# Designing a minibinder against a YbaK domain protein

The surface covered by the binder combined a hydrophobic patch of leucine, isoleucine and phenylalanine side chains with exposed backbone and a border of charged residues. It belonged to a YbaK/aminoacyl-tRNA synthetase-associated domain-containing protein from Lactobacillaceae, and the binder was a 73-residue miniprotein. All structures and outcomes here came from computational prediction, not measurement, and real binding may differ.

Target sequence: MLEFVSVASHPEYVAPKMLSFLKSHELTDKIQVAQIDPQYADGEKLSETYGVDINQELNCLAFAGKRDGQIRYAAVVVLYGKRVNSGAVLKHAMDATKPSFANLDDVIAMTCMEFGSITPVGLPDDWQVLIDSSVKELDEVIIGGGRVDAKFKTTPQILAQLPHAKFVDQLTK

Starting binder: SIEDMSKEELLEALKEIIEKYAPGYSEEKKAEYVAILESLEPDDLKMVLGFTRKHGPERIVSQTIKMFGQLDN

A model of the two together, with the target as the first chain:
């Protein structure tokens, strides 16, 4: 079983930029963090190894699209194992044309997060956070901690309070 | 260069990476990843190949392919 502790009590479990974000948004007492072995960070391995409820695990996928010649970025947050519906729902939610996966090197550079642990917490202020409405039904959720050796535990309500965050119906299927 | 590669060349390069750098995968898992790759557009294949070569194929190839398999199109 993973031991989740408040970020406030163990600030060394998060990257410095992530810690700065959490402090500036008063989230250090509202988000818990656990250390993990990076080889078990994948959702099935996380559940099998640490006994995490796989139904509480979320994926966060970075998308890019264009509006009026400007690139828009969004983190799309869905239940683990669900596929993102990249059609009209995503176009409308992003207010952008032809949304596609963001360039992976650009995402790492802009977020300072590690691939495999991209997370809706700590993103650049101009990114949207689009959360599938099915996530709203959960009491607690498990997400990446921005490093492959860390997981966060929080609530859908806390995620919805992130900058530019909203619930969106039918982001999956 | 990767930008000049055809879809078939991109697929062959990625299949070779899977065989060489993921020997612990079952044949079923390898086939699953190949099916995902075959479903991708050339620009996505170029991103997978370029990212994998740059960051070390043995650690990230499966994670990158799995991510693209999460798109429902």
């Amino acid at each position: 079983m993973l031991e989740f502790v408040s970020v406030a009590s163990h600030p060394e479990y998060v990257a410095p930029k992530m810690l700065s974000f959490l402090k500036s948004h008063e989230l250090t007492d509202k988000i818990q963090v656990a250390q993990i072995d990076p080889q078990y960070a994948d959702g099935e391995k996380l559940s099998e190894t640490y006994g995490v409820d796989i139904n509480q695990e979320l994926n966060c996928l970075a998308f890019a699209g264009k509006r009026d010649g400007q690139i828009r970025y969004a983190a799309v947050v869905v239940l683990y194992g669900k596929r993102v519906n990249s059609g009209a729902v995503l176009k409308h939610a992003m207010d952008a044309t032809k949304p596609s996966f963001a360039n992976l090197d650009d995402v790492i550079a802009m977020t300072c997060m590690e691939f495999g642990s991209i997370t809706p917490v700590g993103l650049p202020d101009d990114w949207q956070v689009l959360i599938d409405s099915s996530v709203k039904e959960l009491d607690e959720v498990i997400i990446g901690g921005g490093r492959v050796d860390a997981k966060f535990k929080t609530t859908p309500q806390i995620l919805a309070q992130l900058p530019h965050a909203k619930f969106v119906d039918q982001l999956t299927k | 260069s990767i930008e000049d590669m055809s879809k078939e060349e991109l697929l062959e390069a990625l299949k070779e990476i899977i065989e060489k750098y993921a020997p612990g995968y079952s044949e079923e898992k390898k086939a699953e990843y190949v099916a995902i790759l075959e479903s991708l557009e050339p620009d996505d294949l170029k991103m997978v190949l370029g990212f994998t070569r740059k960051h070390g194929p043995e650690r990230i190839v499966s994670q990158t392919i799995k991510m693209f398999g999460q798109l429902d199109n």

At the start, the binder's third helix lay against target Leu104, Asp105 and Ile108. Its fourth helix crossed Phe115, Phe101 and Leu61, with Met67 touching all three, and its tail followed the backbone at target Val84. Each step made replacements in the parent, meaning the best design up to that point, and was compared with it.

## 1. Positions 66 and 70

Two replacements were made in the binder's fourth helix: lysine 66 to glutamine and glutamine 70 to tryptophan. Lys66 had formed a salt bridge with target Asp42 and a hydrogen bond to Tyr80. Gln70 had touched target Leu61 and shared a backbone hydrogen bond with Val84.

Predicted binding improved, and this variant became the parent. Trp70 kept both contacts and reached target Asn59 and Tyr80, while binder Leu71 gained a backbone hydrogen bond to Arg83. Gln66 only grazed its former partners. The broad indole ring plausibly outweighed the lost salt bridge, although the replacements were not separated.

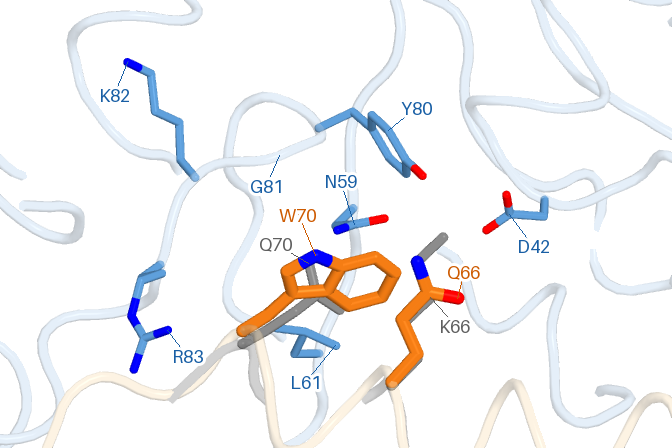
Lysine 66 to glutamine and glutamine 70 to tryptophan near target Asp42, Leu61 and Tyr80, with old side chains gray, new ones orange and target residues blue. In every panel, a dashed line is a polar contact in that particular model; only those that persist from model to model count as bonds in the text.

## 2. Position 51

The next replacement was phenylalanine 51 to arginine, in the third helix. Phe51 had rested against target Leu104, Asp105, Ile108 and Phe115.

For this variant, predicted binding was far lower, and it was discarded. The model could not place the binder reliably, so no new contacts could be read. Despite the nearby aspartate, this site was mostly hydrophobic and probably ill suited to a charge.

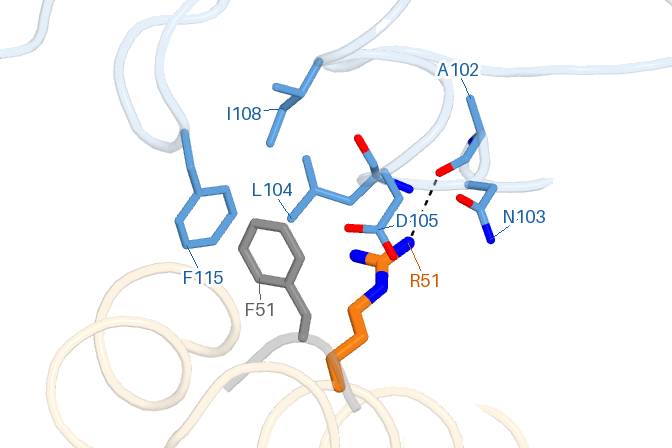
Phenylalanine 51 to arginine beside target Leu104, Asp105, Ile108 and Phe115.

## 3. Positions 47 and 73

This step combined methionine 47 to tyrosine with asparagine 73 to aspartate. Met47, in the third helix, had contacted target Asn103 and Leu104, while the terminal Asn73 had brushed Ser86.

Once both were introduced, the design became a much weaker binder in the prediction, and the parent stayed. No dependable complex emerged. A rigid ring may have fitted poorly where flexible methionine had lain, but the added negative charge could also have contributed.

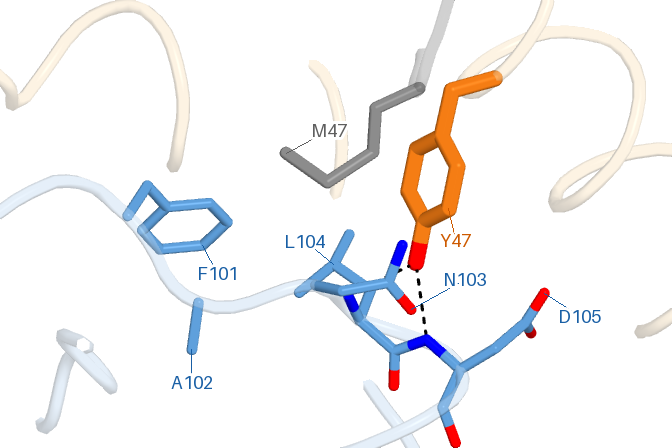
Methionine 47 to tyrosine near target Phe101, Asn103 and Leu104.

## 4. Positions 51 and 73

Here the replacements were phenylalanine 51 to tyrosine and asparagine 73 to tyrosine. Phe51 had occupied the patch around target Leu104 and Phe115, and Asn73 had lightly touched Ser86.

The variant was predicted to associate far less readily than the parent and was dropped. Its placement was uncertain. Burying a hydroxyl at position 51 without a hydrogen-bond partner could have been costly, though the terminal tyrosine could not be excluded as a cause.

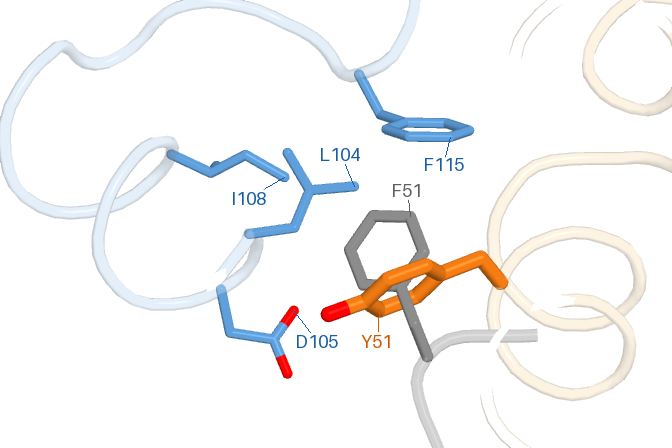
Phenylalanine 51 to tyrosine near target Leu104, Ile108 and Phe115.

## 5. Position 62

The replacement serine 62 to aspartate fell in the fourth helix, where Ser62 had made no lasting contact with the target.

Given this change, the model expected essentially unaltered binding, and the parent was retained. Asp62 found no consistent partner either, which probably explained the indifference to its charge.

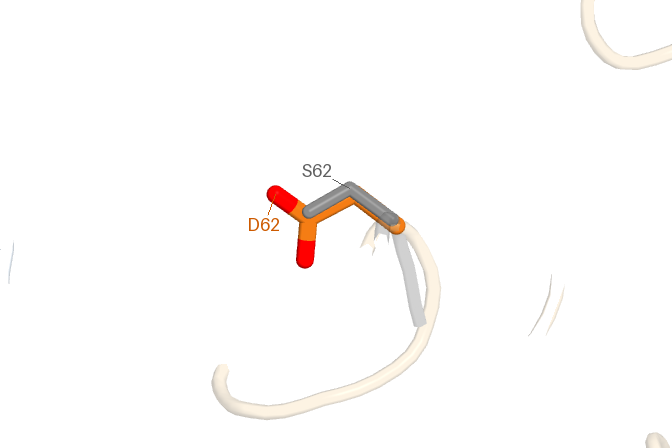
Serine 62 to aspartate, with no target residue close enough to draw.

## 6. Position 22

The replacement alanine 22 to leucine lay in a binder loop. Ala22 had not engaged the target.

With leucine in place, predicted recognition of the target improved, and the variant became the parent. Leu22 also stayed off the target, so contacts did not explain the gain. Better packing within the binder was one possibility.

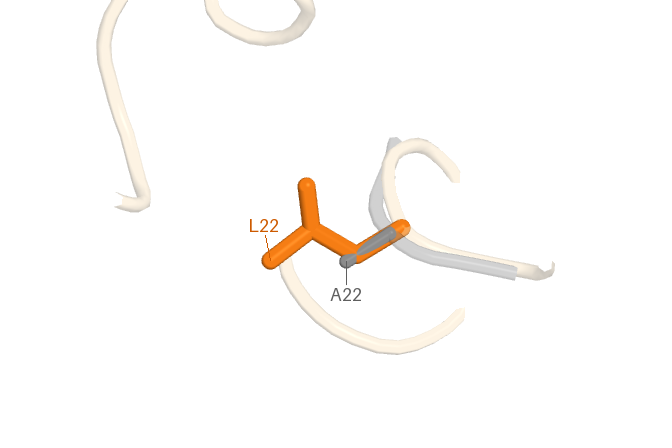
Alanine 22 to leucine, with no target residue within drawing range.

## 7. Position 73

This step changed asparagine 73 to glutamine. Asn73 had made only glancing contact with target Ser86.

Predicted binding remained comparable, and the replacement was not kept. Gln73 brushed target Arg83 instead. Exchanging one marginal contact for another apparently mattered little.

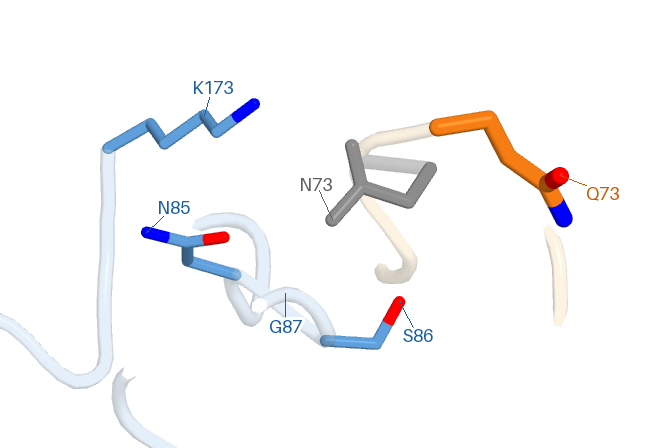
Asparagine 73 to glutamine near target Asn85, Ser86 and Lys173.

## 8. Position 54

The replacement lysine 54 to leucine was made in the third helix. Lys54 had lain against target Asp105 and formed a salt bridge with it.

For the leucine variant, computed binding was far lower, so the parent stood. The model found no convincing arrangement of the two proteins. Leucine could not pair with the carboxylate, which suggested that this charge pair helped to position the helix.

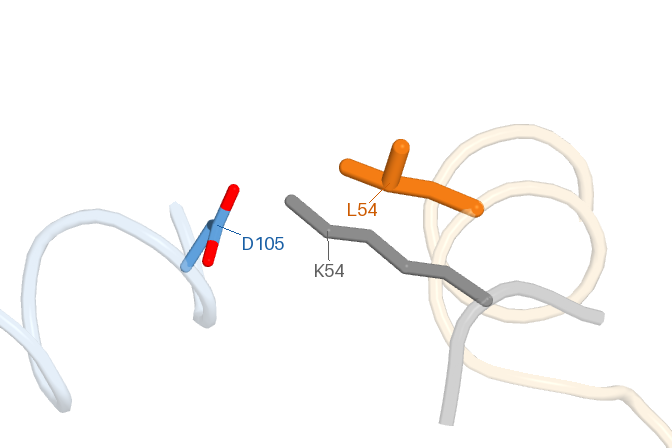
Lysine 54 to leucine beside target Asp105.

## 9. Position 71

In the binder's tail, the replacement was leucine 71 to serine. Leu71 had nestled against target Phe63 and Phe101.

Once serine was introduced, the design became a weaker predicted binder and was set aside. Ser71 still touched Phe101 and made a backbone hydrogen bond to Arg83, but lost Phe63. Elsewhere, binder Gln66 gained a hydrogen bond to Asp42, and Asp72 lost its packing against Arg83. A small polar side chain probably left the aromatic site underfilled.

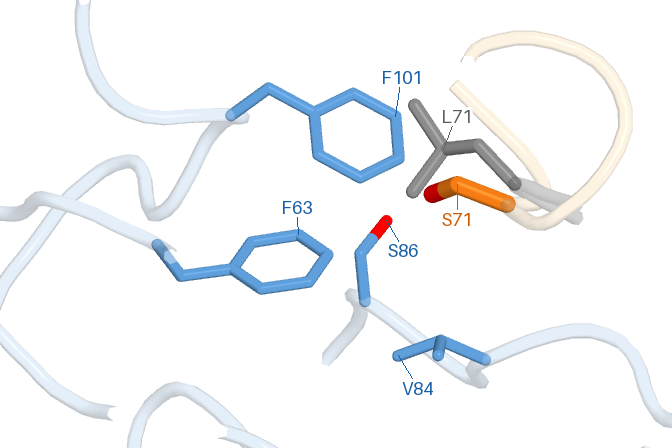
Leucine 71 to serine near target Phe63, Val84 and Phe101.

## 10. Positions 62 and 66

This step paired serine 62 to aspartate with glutamine 66 to lysine. Neither old residue had held a persistent target contact in the parent.

The variant was predicted to associate more readily and became the parent. Lys66 settled against target Asp42 and restored the original salt bridge, while Asp62 remained unengaged. Since aspartate alone had been neutral in step 5, lysine was the likelier source of the gain. That also pointed to tryptophan as the useful replacement in step 1.

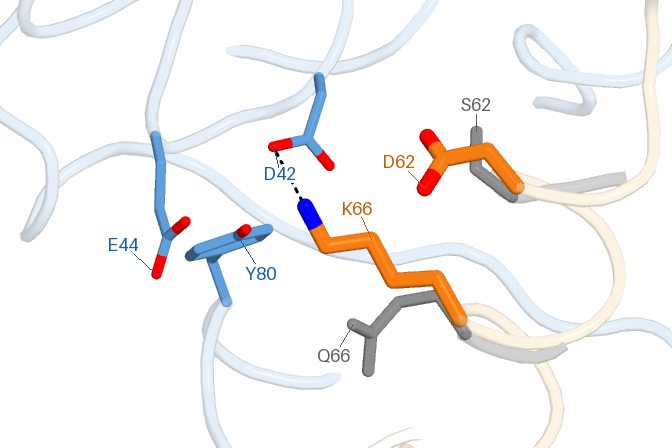
Glutamine 66 to lysine and serine 62 to aspartate, shown with target Asp42, Glu44 and Tyr80.

## 11. Positions 66 and 70

The replacements were lysine 66 to histidine and tryptophan 70 to valine. Lys66 had paired with target Asp42, and Trp70 had covered Leu61 and Tyr80 while bonding to the Val84 backbone.

Given this pair, the model expected diminished binding, and neither was kept. His66 only skimmed Asp42 and Tyr80. Val70 retained Leu61 and the backbone bond but lost Tyr80, and binder Asp72 no longer packed against Arg83. Both the missing charge and the smaller side chain could have contributed.

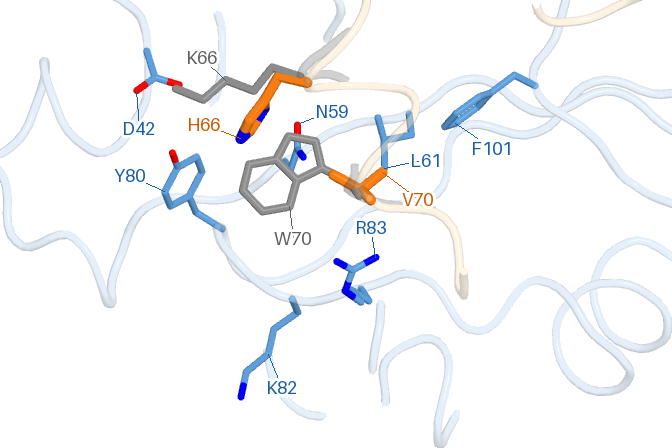
Lysine 66 to histidine and tryptophan 70 to valine near target Asp42, Leu61 and Tyr80.

## 12. Position 51

This step changed phenylalanine 51 to valine. The ring had spanned target Leu104, Asp105, Ile108 and Phe115.

With valine in place, predicted recognition deteriorated sharply, and the parent was unchanged. Val51 reached only Leu104. Binder Met67 also lost Phe115, although Leu71 gained Ser86. Together with the arginine and tyrosine variants, this suggested that the site needed both bulk and nonpolar character.

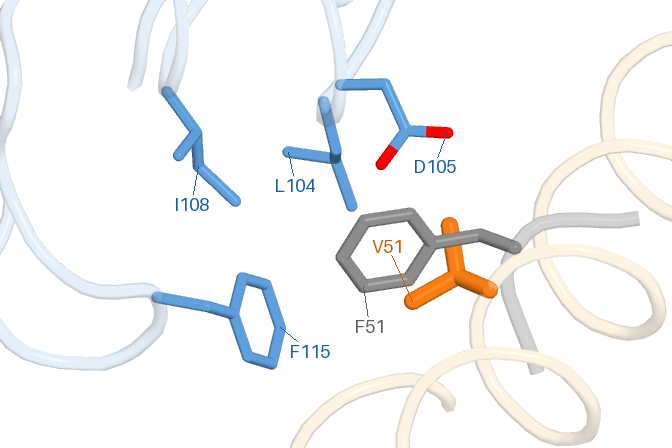
Phenylalanine 51 to valine facing target Leu104, Ile108 and Phe115.

## 13. Positions 47 and 70

Here methionine 47 to glutamine accompanied tryptophan 70 to glutamine. Met47 had touched target Phe101, Asn103 and Leu104. Trp70 had contacted Leu61, Tyr80 and the Val84 backbone.

Predicted binding deteriorated greatly, and the variant was rejected. No trustworthy complex was obtained. The starting design had bound in the model with Gln70, which cast suspicion on the polar amide at position 47, but the two effects were not isolated.

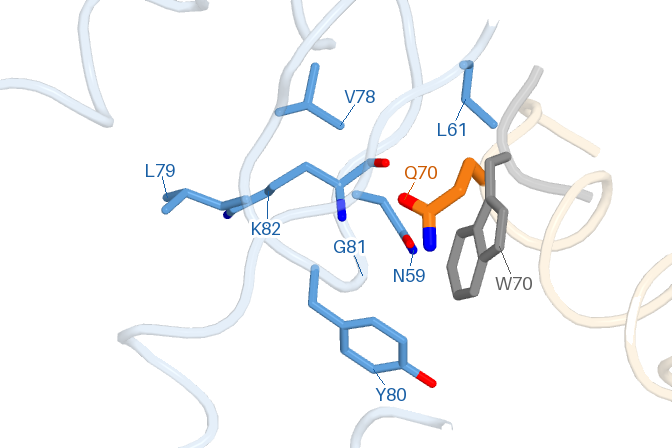
Tryptophan 70 to glutamine near target Asn59, Leu61 and Tyr80.

## 14. Position 57

The replacement proline 57 to serine lay in the loop between the third and fourth helices. Pro57 had made no regular contact with the target.

For this variant, predicted binding was far higher, and it became the parent. Ser57 itself stayed clear of the target. However, binder Tyr25 gained a hydrogen bond to target Lys45, and Arg59 bonded to the Phe115 backbone and lay against Val148. Lys54 lost its packing against Asp105 but kept the salt bridge. Removing proline's backbone constraint may have let the helices settle differently.

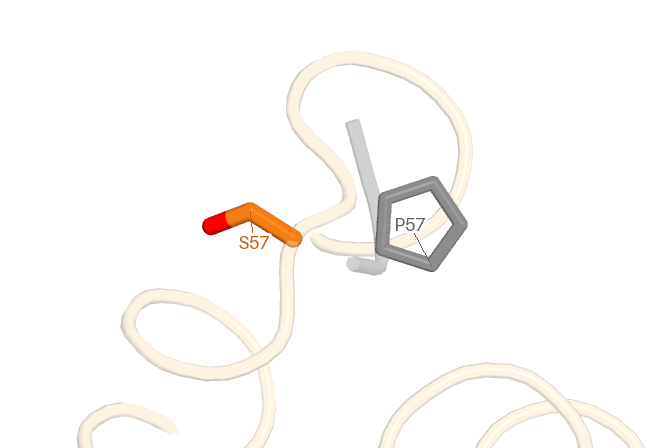
Proline 57 to serine, with the old binder superimposed on the new pose and no target residue near enough to draw.

## 15. Positions 59 and 71

The replacements were arginine 59 to phenylalanine and leucine 71 to phenylalanine. Arg59 had engaged target Val148 and the Phe115 backbone, and Leu71 had touched Phe63 and Phe101.

Once both were introduced, the predicted binding was neither tighter nor weaker, and the parent remained. Phe59 contacted Ala41, Gly116 and Val148 but gave up the hydrogen bond, while Phe71 added Val84 and Ser86. Binder Gln63 gained a hydrogen bond to Asp42, but Lys66 lost its packing there, and Tyr25 and Asp62 lost their links to target Lys45. Added packing may have offset the lost polar interactions.

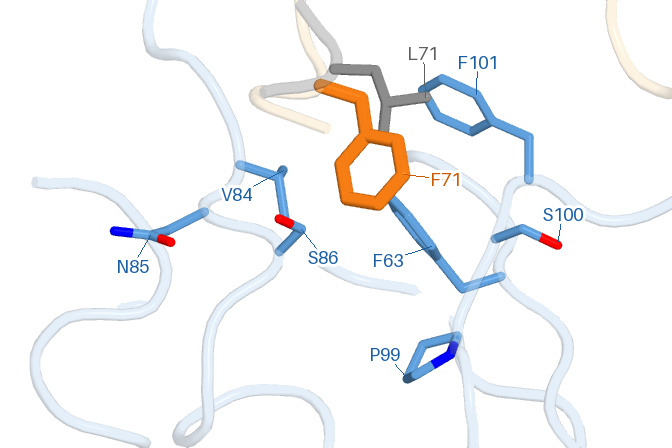
Leucine 71 to phenylalanine near target Phe63, Val84, Ser86 and Phe101.

## 16. Positions 25 and 70

This step combined tyrosine 25 to isoleucine with tryptophan 70 to arginine. Tyr25, in a loop, had hydrogen-bonded to target Lys45. Trp70 had covered Asn59, Leu61, Tyr80 and Gly81 and bonded to the Val84 backbone.

The variant was predicted to associate about as readily as the parent and was not adopted. Ile25 left the target. Arg70 kept Leu61, Gly81 and the backbone bond, and hydrogen-bonded to Tyr80. Binder Asn73 gained a hydrogen bond to Ser86, while Gln63 lost Asp42 and Met67 lost Leu61. Arginine's long chain and flat tip may have stood in for the indole.

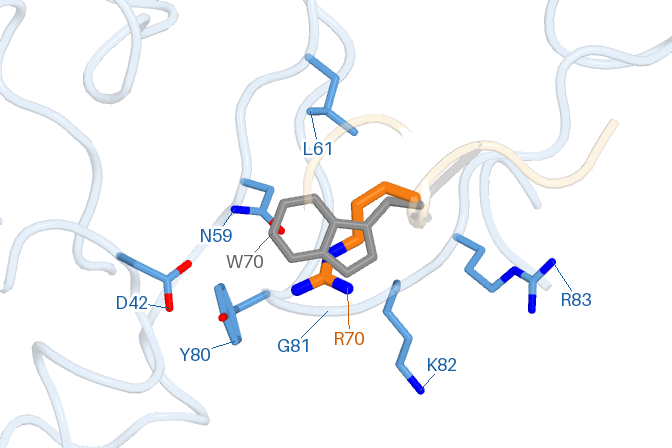
Tryptophan 70 to arginine near target Asn59, Leu61, Tyr80 and Gly81.

## The resulting design

The best design came from step 14 and was predicted to bind far better than the start, with a confidently modelled interface. It carried alanine 22 to leucine, proline 57 to serine, serine 62 to aspartate and glutamine 70 to tryptophan.

Final binder: SIEDMSKEELLEALKEIIEKYLPGYSEEKKAEYVAILESLEPDDLKMVLGFTRKHGSERIVDQTIKMFGWLDN

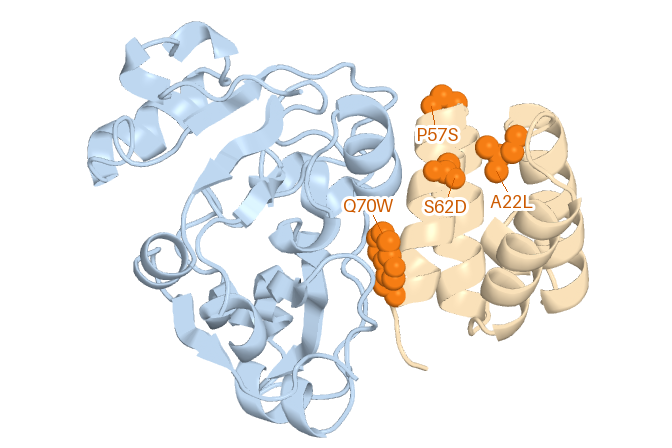
The final complex, with the target pale blue, the binder pale orange and side chains that differ from the start as orange spheres.

## What the target wanted from a binder

The predictions favored a hydrophobic center, with binder Phe51 against target Leu104, Ile108 and Phe115, and Met47 and the untested Met67 alongside. Position 71 suited leucine, or perhaps phenylalanine, against target Phe63 and Phe101. Position 70 favored a large side chain reaching target Tyr80, either tryptophan or possibly arginine, while the backbone at positions 70 and 72 paired with target Val84.

At the border, the predictions favored lysines at binder positions 54 and 66, opposite target Asp105 and Asp42. Away from the target, they preferred leucine at position 22 and serine over proline at 57. They argued against a small or charged residue at 51, a small polar one at 71 and loss of the charge at 54. Tyrosine at 51, replacements of Met47, and histidine at 66 with valine at 70 also fared poorly, though only in paired changes.